The target is a DUF2188 domain-containing protein from Ruthgordonvirinae.

Target sequence: MAKRGERRPWKVSYEWSSGIRGKDAYSSREVAEMHADRIRAAGEGREDSDVVVKVEYQPTKPRNPVA

Starting nanobody, numbered sequentially along its chain: QVQLQESGGGLVQAGGSLRLSCAASGSISNFRFTGWYRQAPGKEREFVAGIFSSGVTNYADSVKGRFTISRDNAKNTVYLQMNSLKPEDTAVYYCAVAEDTGTFSIKRLVESMDYWGQGTQVTVSS

Predicted structure:
Amino acid sequence: MAKRGERRPWKVSYEWSSGIRGKDAYSSREVAEMHADRIRAAGEGREDSDVVVKVEYQPTKPRNPVA
Amino acid sequence: QVQLQESGGGLVQAGGSLRLSCAASGSISNFRFTGWYRQAPGKEREFVAGIFSSGVTNYADSVKGRFTISRDNAKNTVYLQMNSLKPEDTAVYYCAVAEDTGTFSIKRLVESMDYWGQGTQVTVSS
């Protein structure tokens, strides 16, 4: 569970050939890449299981965490 | 230019074990995905096992629990440990790598791979 105000600039987005989409954000590249690869692996053994997965660095503006 | 060299194939009796190796010119840790594929006579090449640079692994249902893929970055080598071998596992085994996993399909993995090895024969006798 991320702490309040923690930056999560590492965005993972995906789209399956079925049209199912999702996205999430992570604080580290290593964790984001791991989740991206888990999504890529999820179609194992399924016919026509194509997925596009992107891992992008998109820094977010900080919130005023205690203002 | 990347070259992949498989080794470790051979003749083994059913129930036996083999370990295949895939050594790359250059660092295998720079590839986003490394996979083992196999092709039996008269059949299409099929996915066996793969490992992403993150360490995430993938197995075909037919080999789960019997085969284990692993990577040794110090040796720039990916291994396939094959246990409890069956005659149905008889095939030429290929390693392959992908530099980019953008549009990625497990079903179409042959089309997604950038470099292929020349293959190593595994023959499992009854």
């Amino acid at each position: 569970m991320a702490k309040r105000g923690e930056r999560r600039p590492w965005k993972v987005s995906y789209e399956w050939s079925s049209g199912i989409r999702g996205k999430d954000a992570y604080s580290s590249r290593e964790v984001a890449e791991m989740h991206a690869d888990r999504i890529r692996a999820a179609g194992e053994g399924r016919e026509d299981s194509d997925v596009v997965v992107k891992v992008e660095y998109q820094p977010t503006k900080p919130r005023n965490p205690v203002a | 230019q990347v070259q992949l060299q498989e080794s470790g194939g051979g003749l083994v009796q059913a129930g036996g074990s083999l370990r295949l190796s895939c050594a790359a010119s250059g660092s295998i840790s720079n590839f986003r995905f490394t996979g083992w594929y196999r092709q039996a006579p008269g059949k299409e090449r099929e996915f066996v096992a793969g490992i992403f640079s993150s360490g995430v692994t993938n197995y075909a249902d037919s080999v789960k629990g019997r085969f284990t893929i692993s990577r040794d970055n110090a040796k720039n080598t990916v291994y396939l440990q094959m246990n409890s071998l069956k005659p149905e596992d008889t095939a030429v085994y290929y390693c392959a790598v992908a530099e980019d996993t953008g549009t990625f399909s497990i079903k179409r993995l042959v089309e997604s791979m950038d470099y292929w090895g020349q293959g190593t024969q595994v023959t499992v006798s009854s």

All structures and binding effects here come from computation, not measurement.

## Mutant 1

Problem: What do R32H in the binder's CDR1 and S105Y in its CDR3 do together?

Solution: Predicted affinity is about the same, so the starting design remains the template. Arg32 forms salt bridges with target Glu33 and Asp37, whereas His32 only hydrogen-bonds to Asp37. Tyr105 trades serine's hydrogen bond to target Asp50 for wider packing across Asp50, Val51 and Val52, and binder Phe104 loses its backbone bond to target Val51. The added packing may offset these losses.

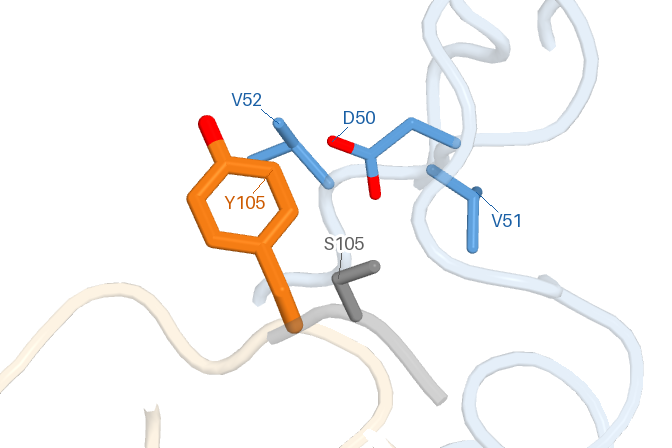
S105Y near target Asp50, Val51 and Val52 (blue), with the old binder overlaid on the new pose, the old side chain gray and the new orange. Only one of the repeated predictions is pictured each time, with dashes for its possible hydrogen bonds; the text goes by what most predictions agree on, which may be fewer bonds.

## Mutant 2

Problem: How does S54R in CDR2 affect predicted binding?

Solution: It is expected to hurt. Ser54 packs against and hydrogen-bonds to Asp37 on the target's helix, while the mutant cannot be placed reliably. Arginine complements aspartate in charge, but may be too long for so close a contact.

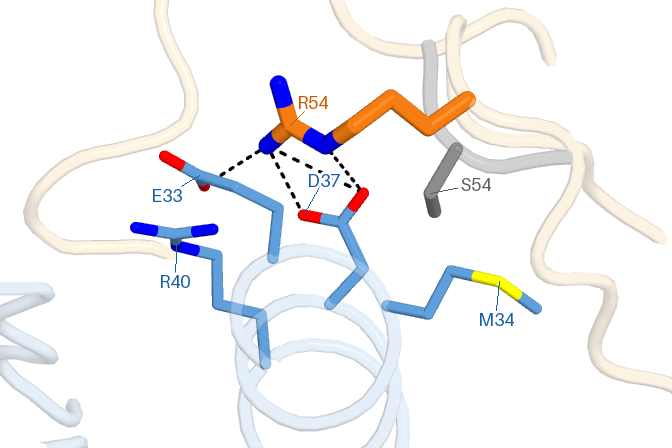
S54R beside target Glu33, Met34, Asp37 and Arg40.

## Mutant 3

Problem: How does the CDR3 pair F104E and K107N fare?

Solution: It scores below the template, with an uncertain pose. Phe104 lies against target Arg40 and bonds backbone to backbone with Val51, while binder Lys107 only grazes target Arg46 and Ser49. Losing the aromatic ring is a plausible cost, though neither mutation is tested alone.

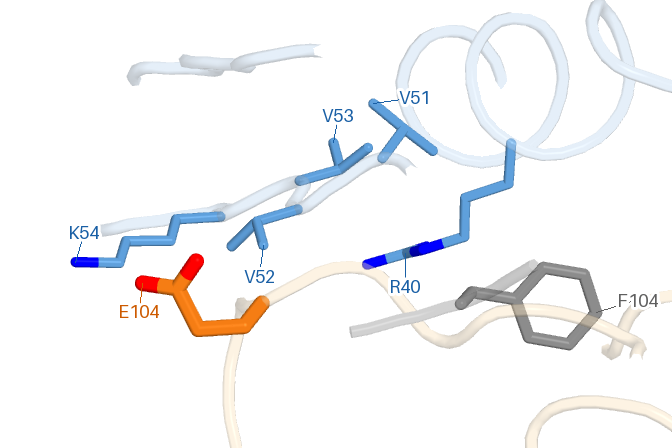
F104E overlaid on the earlier pose, near target Arg40, Val51 and Val53.

## Mutant 4

Problem: What follows from combining S54H with G102R in CDR3?

Solution: Predicted affinity is lower, and no clear binding mode emerges. In the template, Ser54 bonds to target Asp37, and Gly102 pairs its backbone with Val53 on a target strand. Larger side chains may crowd either close approach.

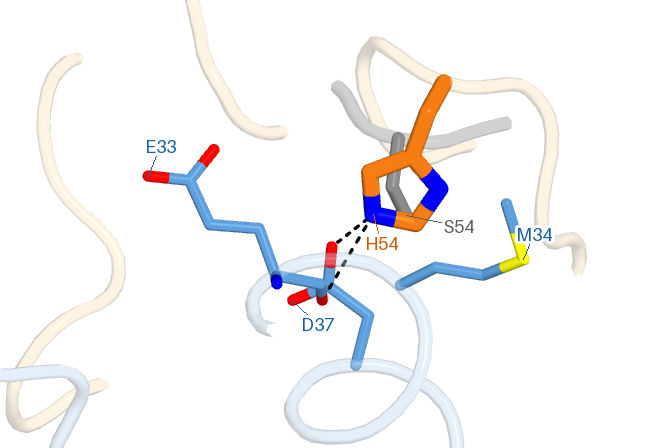
S54H beside target Glu33, Met34 and Asp37.

## Mutant 5

Problem: Are F52V and V56Q in CDR2, with S105R, expected to help or hurt?

Solution: They are expected to hurt. The template's Phe52 covers target Asp37 and Arg40, its Val56 meets target Asp37 and Arg38, and its Ser105 bonds to target Asp50. The mutant has no dependable pose, but a smaller residue at 52 and a polar one at 56 could weaken packing on the helix.

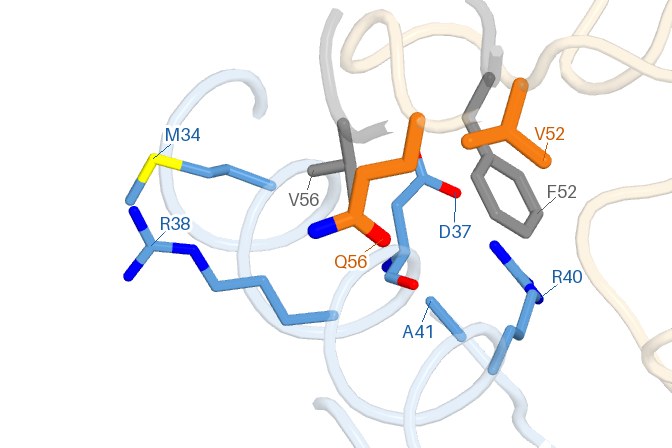
V56Q and F52V near target Asp37, Arg38 and Arg40.

## Mutant 6

Problem: Where does a mutant with S53K in CDR2 and K107H and R108D in CDR3 score?

Solution: It scores below the template, and its placement is unresolved. Binder Ser53 and Lys107 make only glancing contacts, but Arg108 forms a salt bridge with target Asp50. Reversing that charge probably turns attraction into repulsion, although the other mutations may contribute.

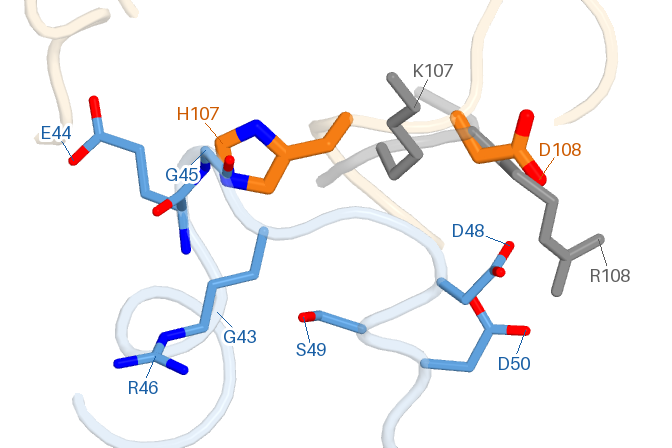
K107H and R108D overlaid on the earlier pose, near target Arg46, Ser49 and Asp50.

## Mutant 7

Problem: What does S105D do on its own?

Solution: It lowers predicted affinity. The Ser105 hydroxyl can donate a hydrogen bond to target Asp50, whereas aspartate would bring a like charge beside it. Repulsion is only an inference, since the pose is uncertain, but it fits the tolerance of neutral tyrosine in mutant 1.

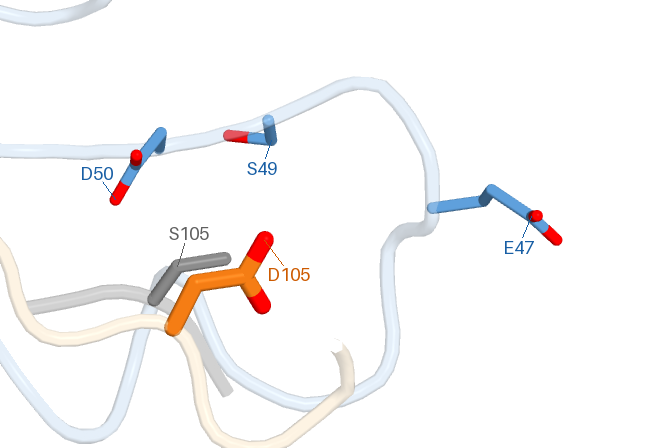
S105D beside target Glu47, Ser49 and Asp50.

## Mutant 8

Problem: How does pairing F52M with I106T in CDR3 turn out?

Solution: The pair is expected to hurt, and yields no trustworthy complex. Phe52 rests on target Asp37 and Arg40, and Ile106 on target Gly43 and Glu44 near the helix end. Flexible methionine and smaller, polar threonine may cover these surfaces less well.

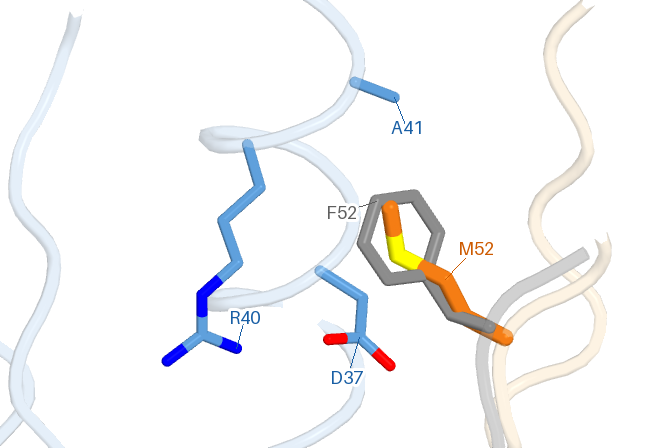
F52M beside target Asp37, Arg40 and Ala41.

## Mutant 9

Problem: What is the combined effect of F52T, S54D and K107N?

Solution: Predicted affinity is lower, with no reliable pose. The binder loses the ring that covers target Asp37 and Arg40, and an acid replaces the serine bonded to Asp37. Either could be costly, as could removing a positive charge near the target's acidic loop.

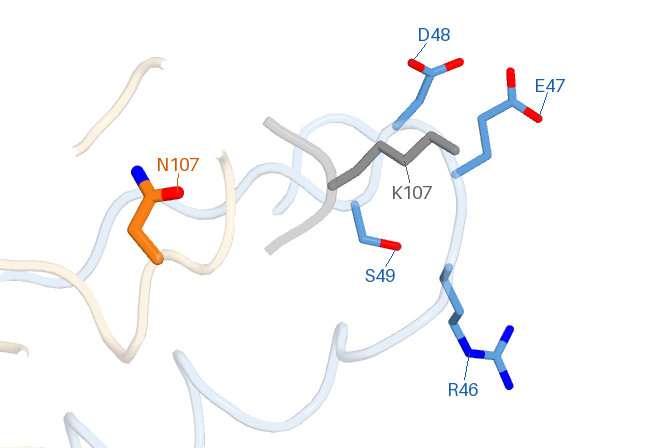
K107N overlaid on the earlier pose, near target Arg46, Glu47, Asp48 and Ser49.

## Mutant 10

Problem: How do F52L and G102F compare with the template?

Solution: Together they score below it and leave the binding mode unclear. Leucine is hydrophobic but lacks the flat face that Phe52 offers target Asp37 and Arg40. A bulky residue replacing binder Gly102 may also disturb backbone pairing with target Val53.

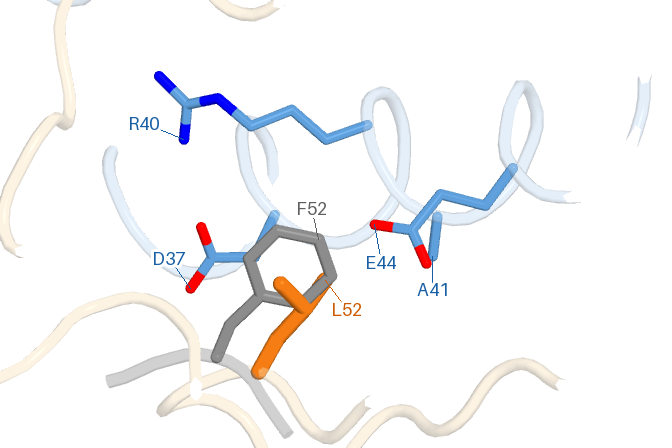
F52L near target Asp37, Arg40, Ala41 and Glu44.

## Mutant 11

Problem: What does V110A in CDR3 do to predicted affinity?

Solution: Predicted affinity is higher, and this mutant becomes the template. Neither Val110 nor Ala110 touches the target consistently, so direct contacts do not explain the gain. The loop may settle differently: binder Lys107 now packs against target Glu44 and Ser49 and bonds to the Arg46 backbone, while binder Thr101 and Gly102 lose their hydrogen bonds.

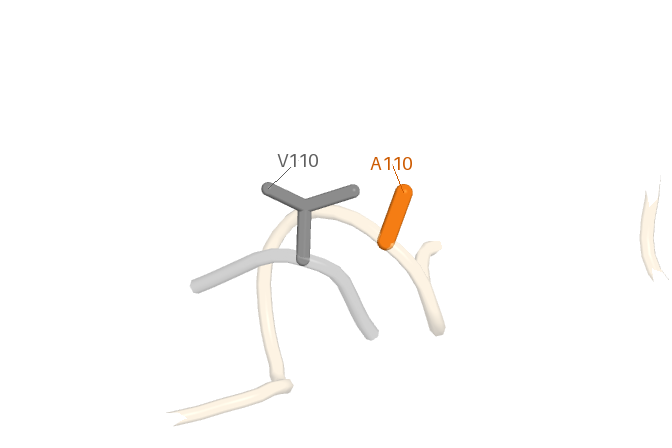
V110A, with no target residue near enough to show.

## Mutant 12

Problem: What happens with S54L, V56M and K107D?

Solution: The mutant scores far below the template and has no settled pose. Leucine cannot make the side-chain bond from Ser54 to target Asp37, and methionine may fit less well than Val56 against target Met34, Asp37 and Arg38. Binder Asp107 would also put a negative charge near target Glu44.

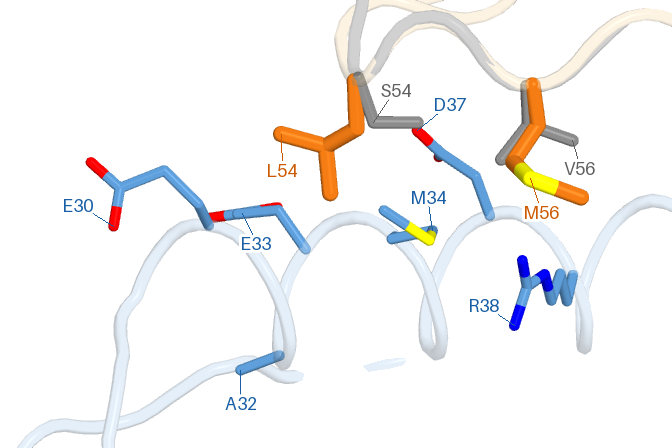
V56M and S54L overlaid on the earlier pose, near target Met34, Asp37 and Arg38.

## Mutant 13

Problem: Which way do F52D and S105T move predicted affinity?

Solution: It falls sharply, and the complex is poorly defined. Phe52 now covers target Asp37, Arg40 and Ala41, so aspartate would remove packing and bring acid close to acid. Threonine keeps a hydroxyl like the one Ser105 offers target Ser49 and Asp50, making it look milder, though the effects are not separated.

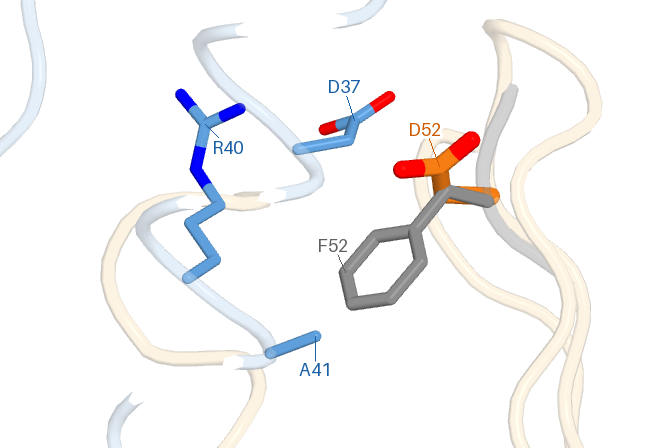
F52D overlaid on the earlier pose, near target Asp37, Arg40 and Ala41.

## Mutant 14

Problem: How does the binder fare with R32F, V56W and K107T?

Solution: These are expected to hurt greatly, and the new contacts cannot be assigned. Phe32 cannot keep arginine's salt bridges to target Glu33 and Asp37. Tryptophan may crowd the helix where Val56 fits, and Thr107 may be too short to reach the target's Arg46 backbone.

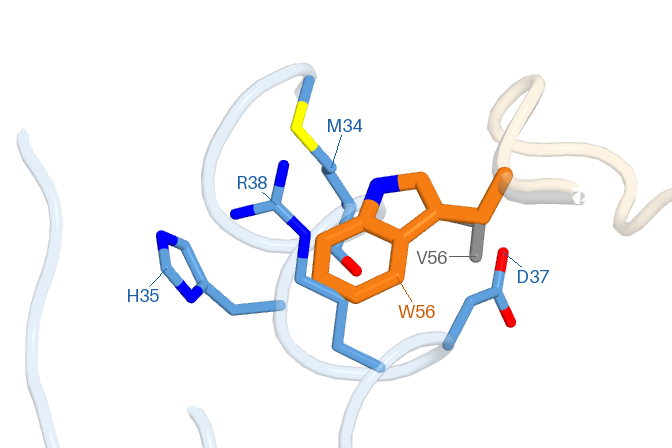
V56W overlaid on the earlier pose, near target Met34, His35, Asp37 and Arg38.

## Mutant 15

Problem: What do G102E, I106R and A110V do together in CDR3?

Solution: They lower predicted affinity. Glu102, like the glycine before it, only brushes the target. Arg106 keeps isoleucine's packing on target Gly43 and Glu44 and adds a bond to the Glu44 backbone, but loses Ala41. Binder Phe104 loses its hold on target Arg40 and Val51, and binder Thr103 leaves target Asp50. Undoing V110A may account for some of the decline.

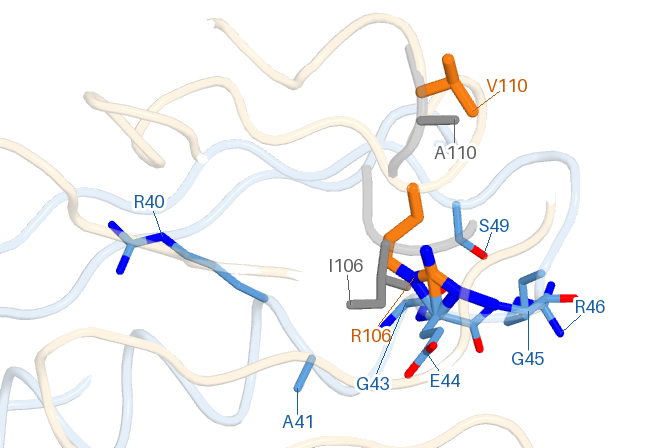
I106R and A110V, with target Ala41, Gly43 and Glu44.

## Mutant 16

Problem: Are N58I in CDR2 and T101V in CDR3 expected to help or hurt?

Solution: They are expected to help, and both join the template. Asn58 scarcely reaches target Glu44, whereas Ile58 packs against both Ala41 and Glu44. Thr101 has no lasting contact, whereas Val101 rests on target Arg40. Nonpolar side chains plausibly suit alanine and the carbon stems of these charged residues.

Elsewhere, binder Thr103 gains packing on target Val52. The binder gives up Arg32's bridge to target Glu33, Phe52's packing on target Ala41 and Ser54's on target Asp37.

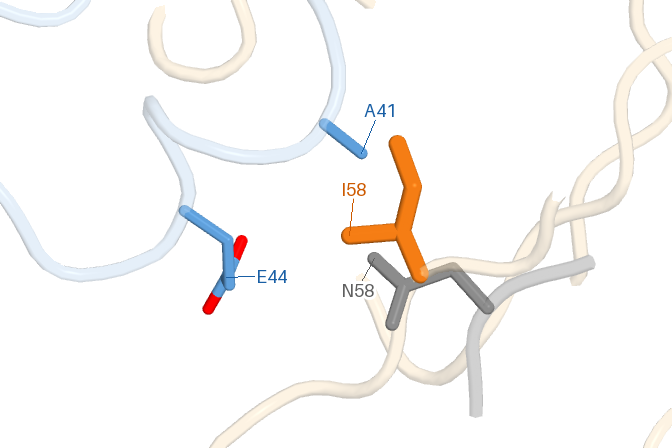
N58I beside target Ala41 and Glu44.

## Mutant 17

Problem: Where do R32N, I58R and I106D leave the design?

Solution: It scores far below the template, without a credible pose. Asn32 cannot form the salt bridge to target Asp37. Charged residues also replace the isoleucines covering target Ala41, Gly43 and Glu44, and binder Asp106 may repel that glutamate.

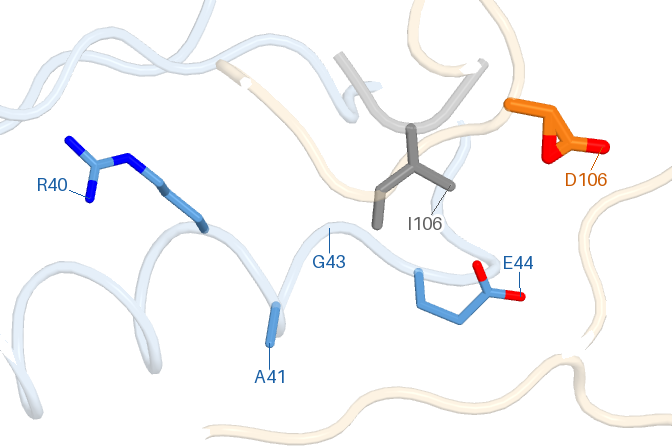
I106D overlaid on the earlier pose, near target Ala41, Gly43 and Glu44.

## Mutant 18

Problem: What is the effect of F33I in CDR1 with S53R in CDR2?

Solution: Predicted affinity is higher, so both are carried forward. Binder position 33 makes no persistent contact before or after, and Arg53 only grazes target Asp37, which Ser53 does not steadily touch. Binder Arg32 shifts its bridge from target Asp37 to Glu33, Ser54 gains target Met34, and Tyr59 makes a backbone bond to target Glu44. Binder Val56 and Ile106 lose packing on target Met34 and Glu44, respectively. These exchanges give no clear explanation, though positive charge near the acidic helix may contribute.

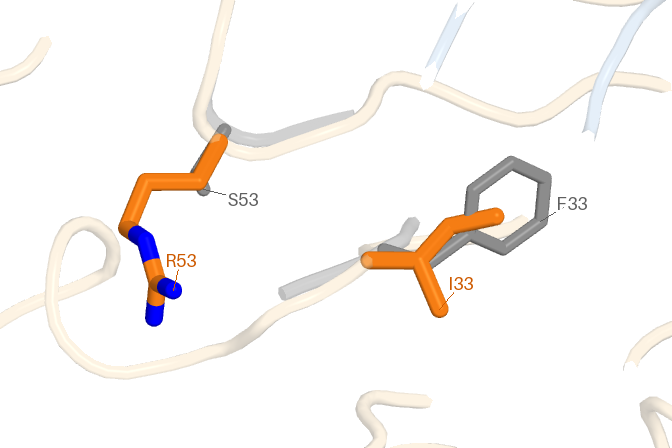
S53R and F33I, with no target residue near enough to show.

## Mutant 19

Problem: How does the CDR3 combination E99P, K107R and D114S score?

Solution: It scores above the template and replaces it. Lys107 only skims target Glu47 by this stage, whereas Arg107 bonds to the backbones of target Glu44 and Arg46 and packs against Ser49. Arginine's several hydrogen-bond donors may suit the exposed carbonyls at a helix end. Binder positions 99 and 114 make no steady contact, but removing their acids or stiffening the loop could also matter.

Binder Arg32 returns its bridge from target Glu33 to Asp37 and packs against Arg40. Target Ala41 gains binder Phe52 and loses Ile58, and the binder's Tyr59 bond disappears.

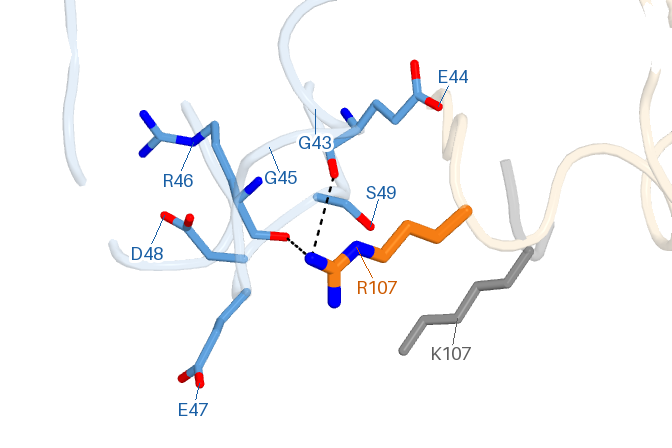
K107R near target Glu44, Arg46, Glu47 and Ser49.

## The resulting design

The best design carries F33I, S53R, N58I, E99P, T101V, K107R, V110A and D114S. Its predicted affinity is far higher than the starting nanobody's, and its interface is modelled with confidence.

Final sequence: QVQLQESGGGLVQAGGSLRLSCAASGSISNFRITGWYRQAPGKEREFVAGIFRSGVTIYADSVKGRFTISRDNAKNTVYLQMNSLKPEDTAVYYCAVAPDVGTFSIRRLAESMSYWGQGTQVTVSS

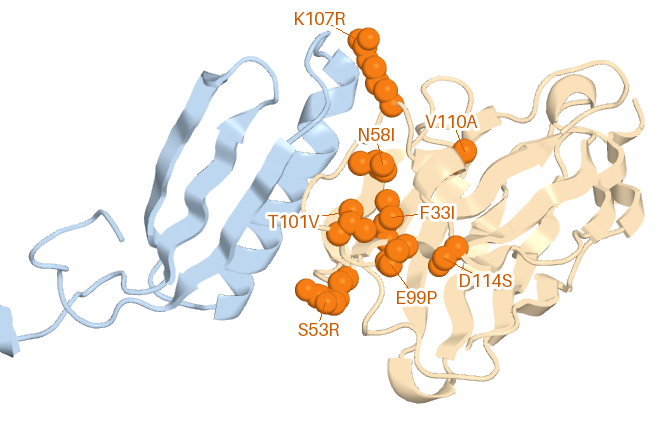
The final complex, with the target pale blue, the binder pale orange and side chains that differ from the start as orange spheres.

Along the target's helix, the predictions favor an aromatic binder residue at 52 over target Asp37, Arg40 and Ala41, a small hydrogen-bonding serine at 54 and a compact valine at 56. Binder Arg32 supplies a salt bridge, though histidine is tolerated alongside S105Y. Nonpolar residues at 58 and 101 are favored as a pair, although neither is among the final design's main contacts.

At the helix end and the adjoining loop and strand, they favor binder Phe104 against target Arg40 and Val51, Ile106 against target Gly43 and Glu44, and Arg107 bonded to the target backbone. Target Asp50 is served by a neutral residue at binder position 105 and a positive one at 108. Away from the contacts, alanine is preferred to valine at 110.

The predictions disfavor bulk at binder position 54 and an acid at 105. With less certainty, because those mutations come in groups, they also argue against replacing Phe52, enlarging Gly102 or Val56, and putting acids at 104 or 106 through 108, beside the target's acidic loop.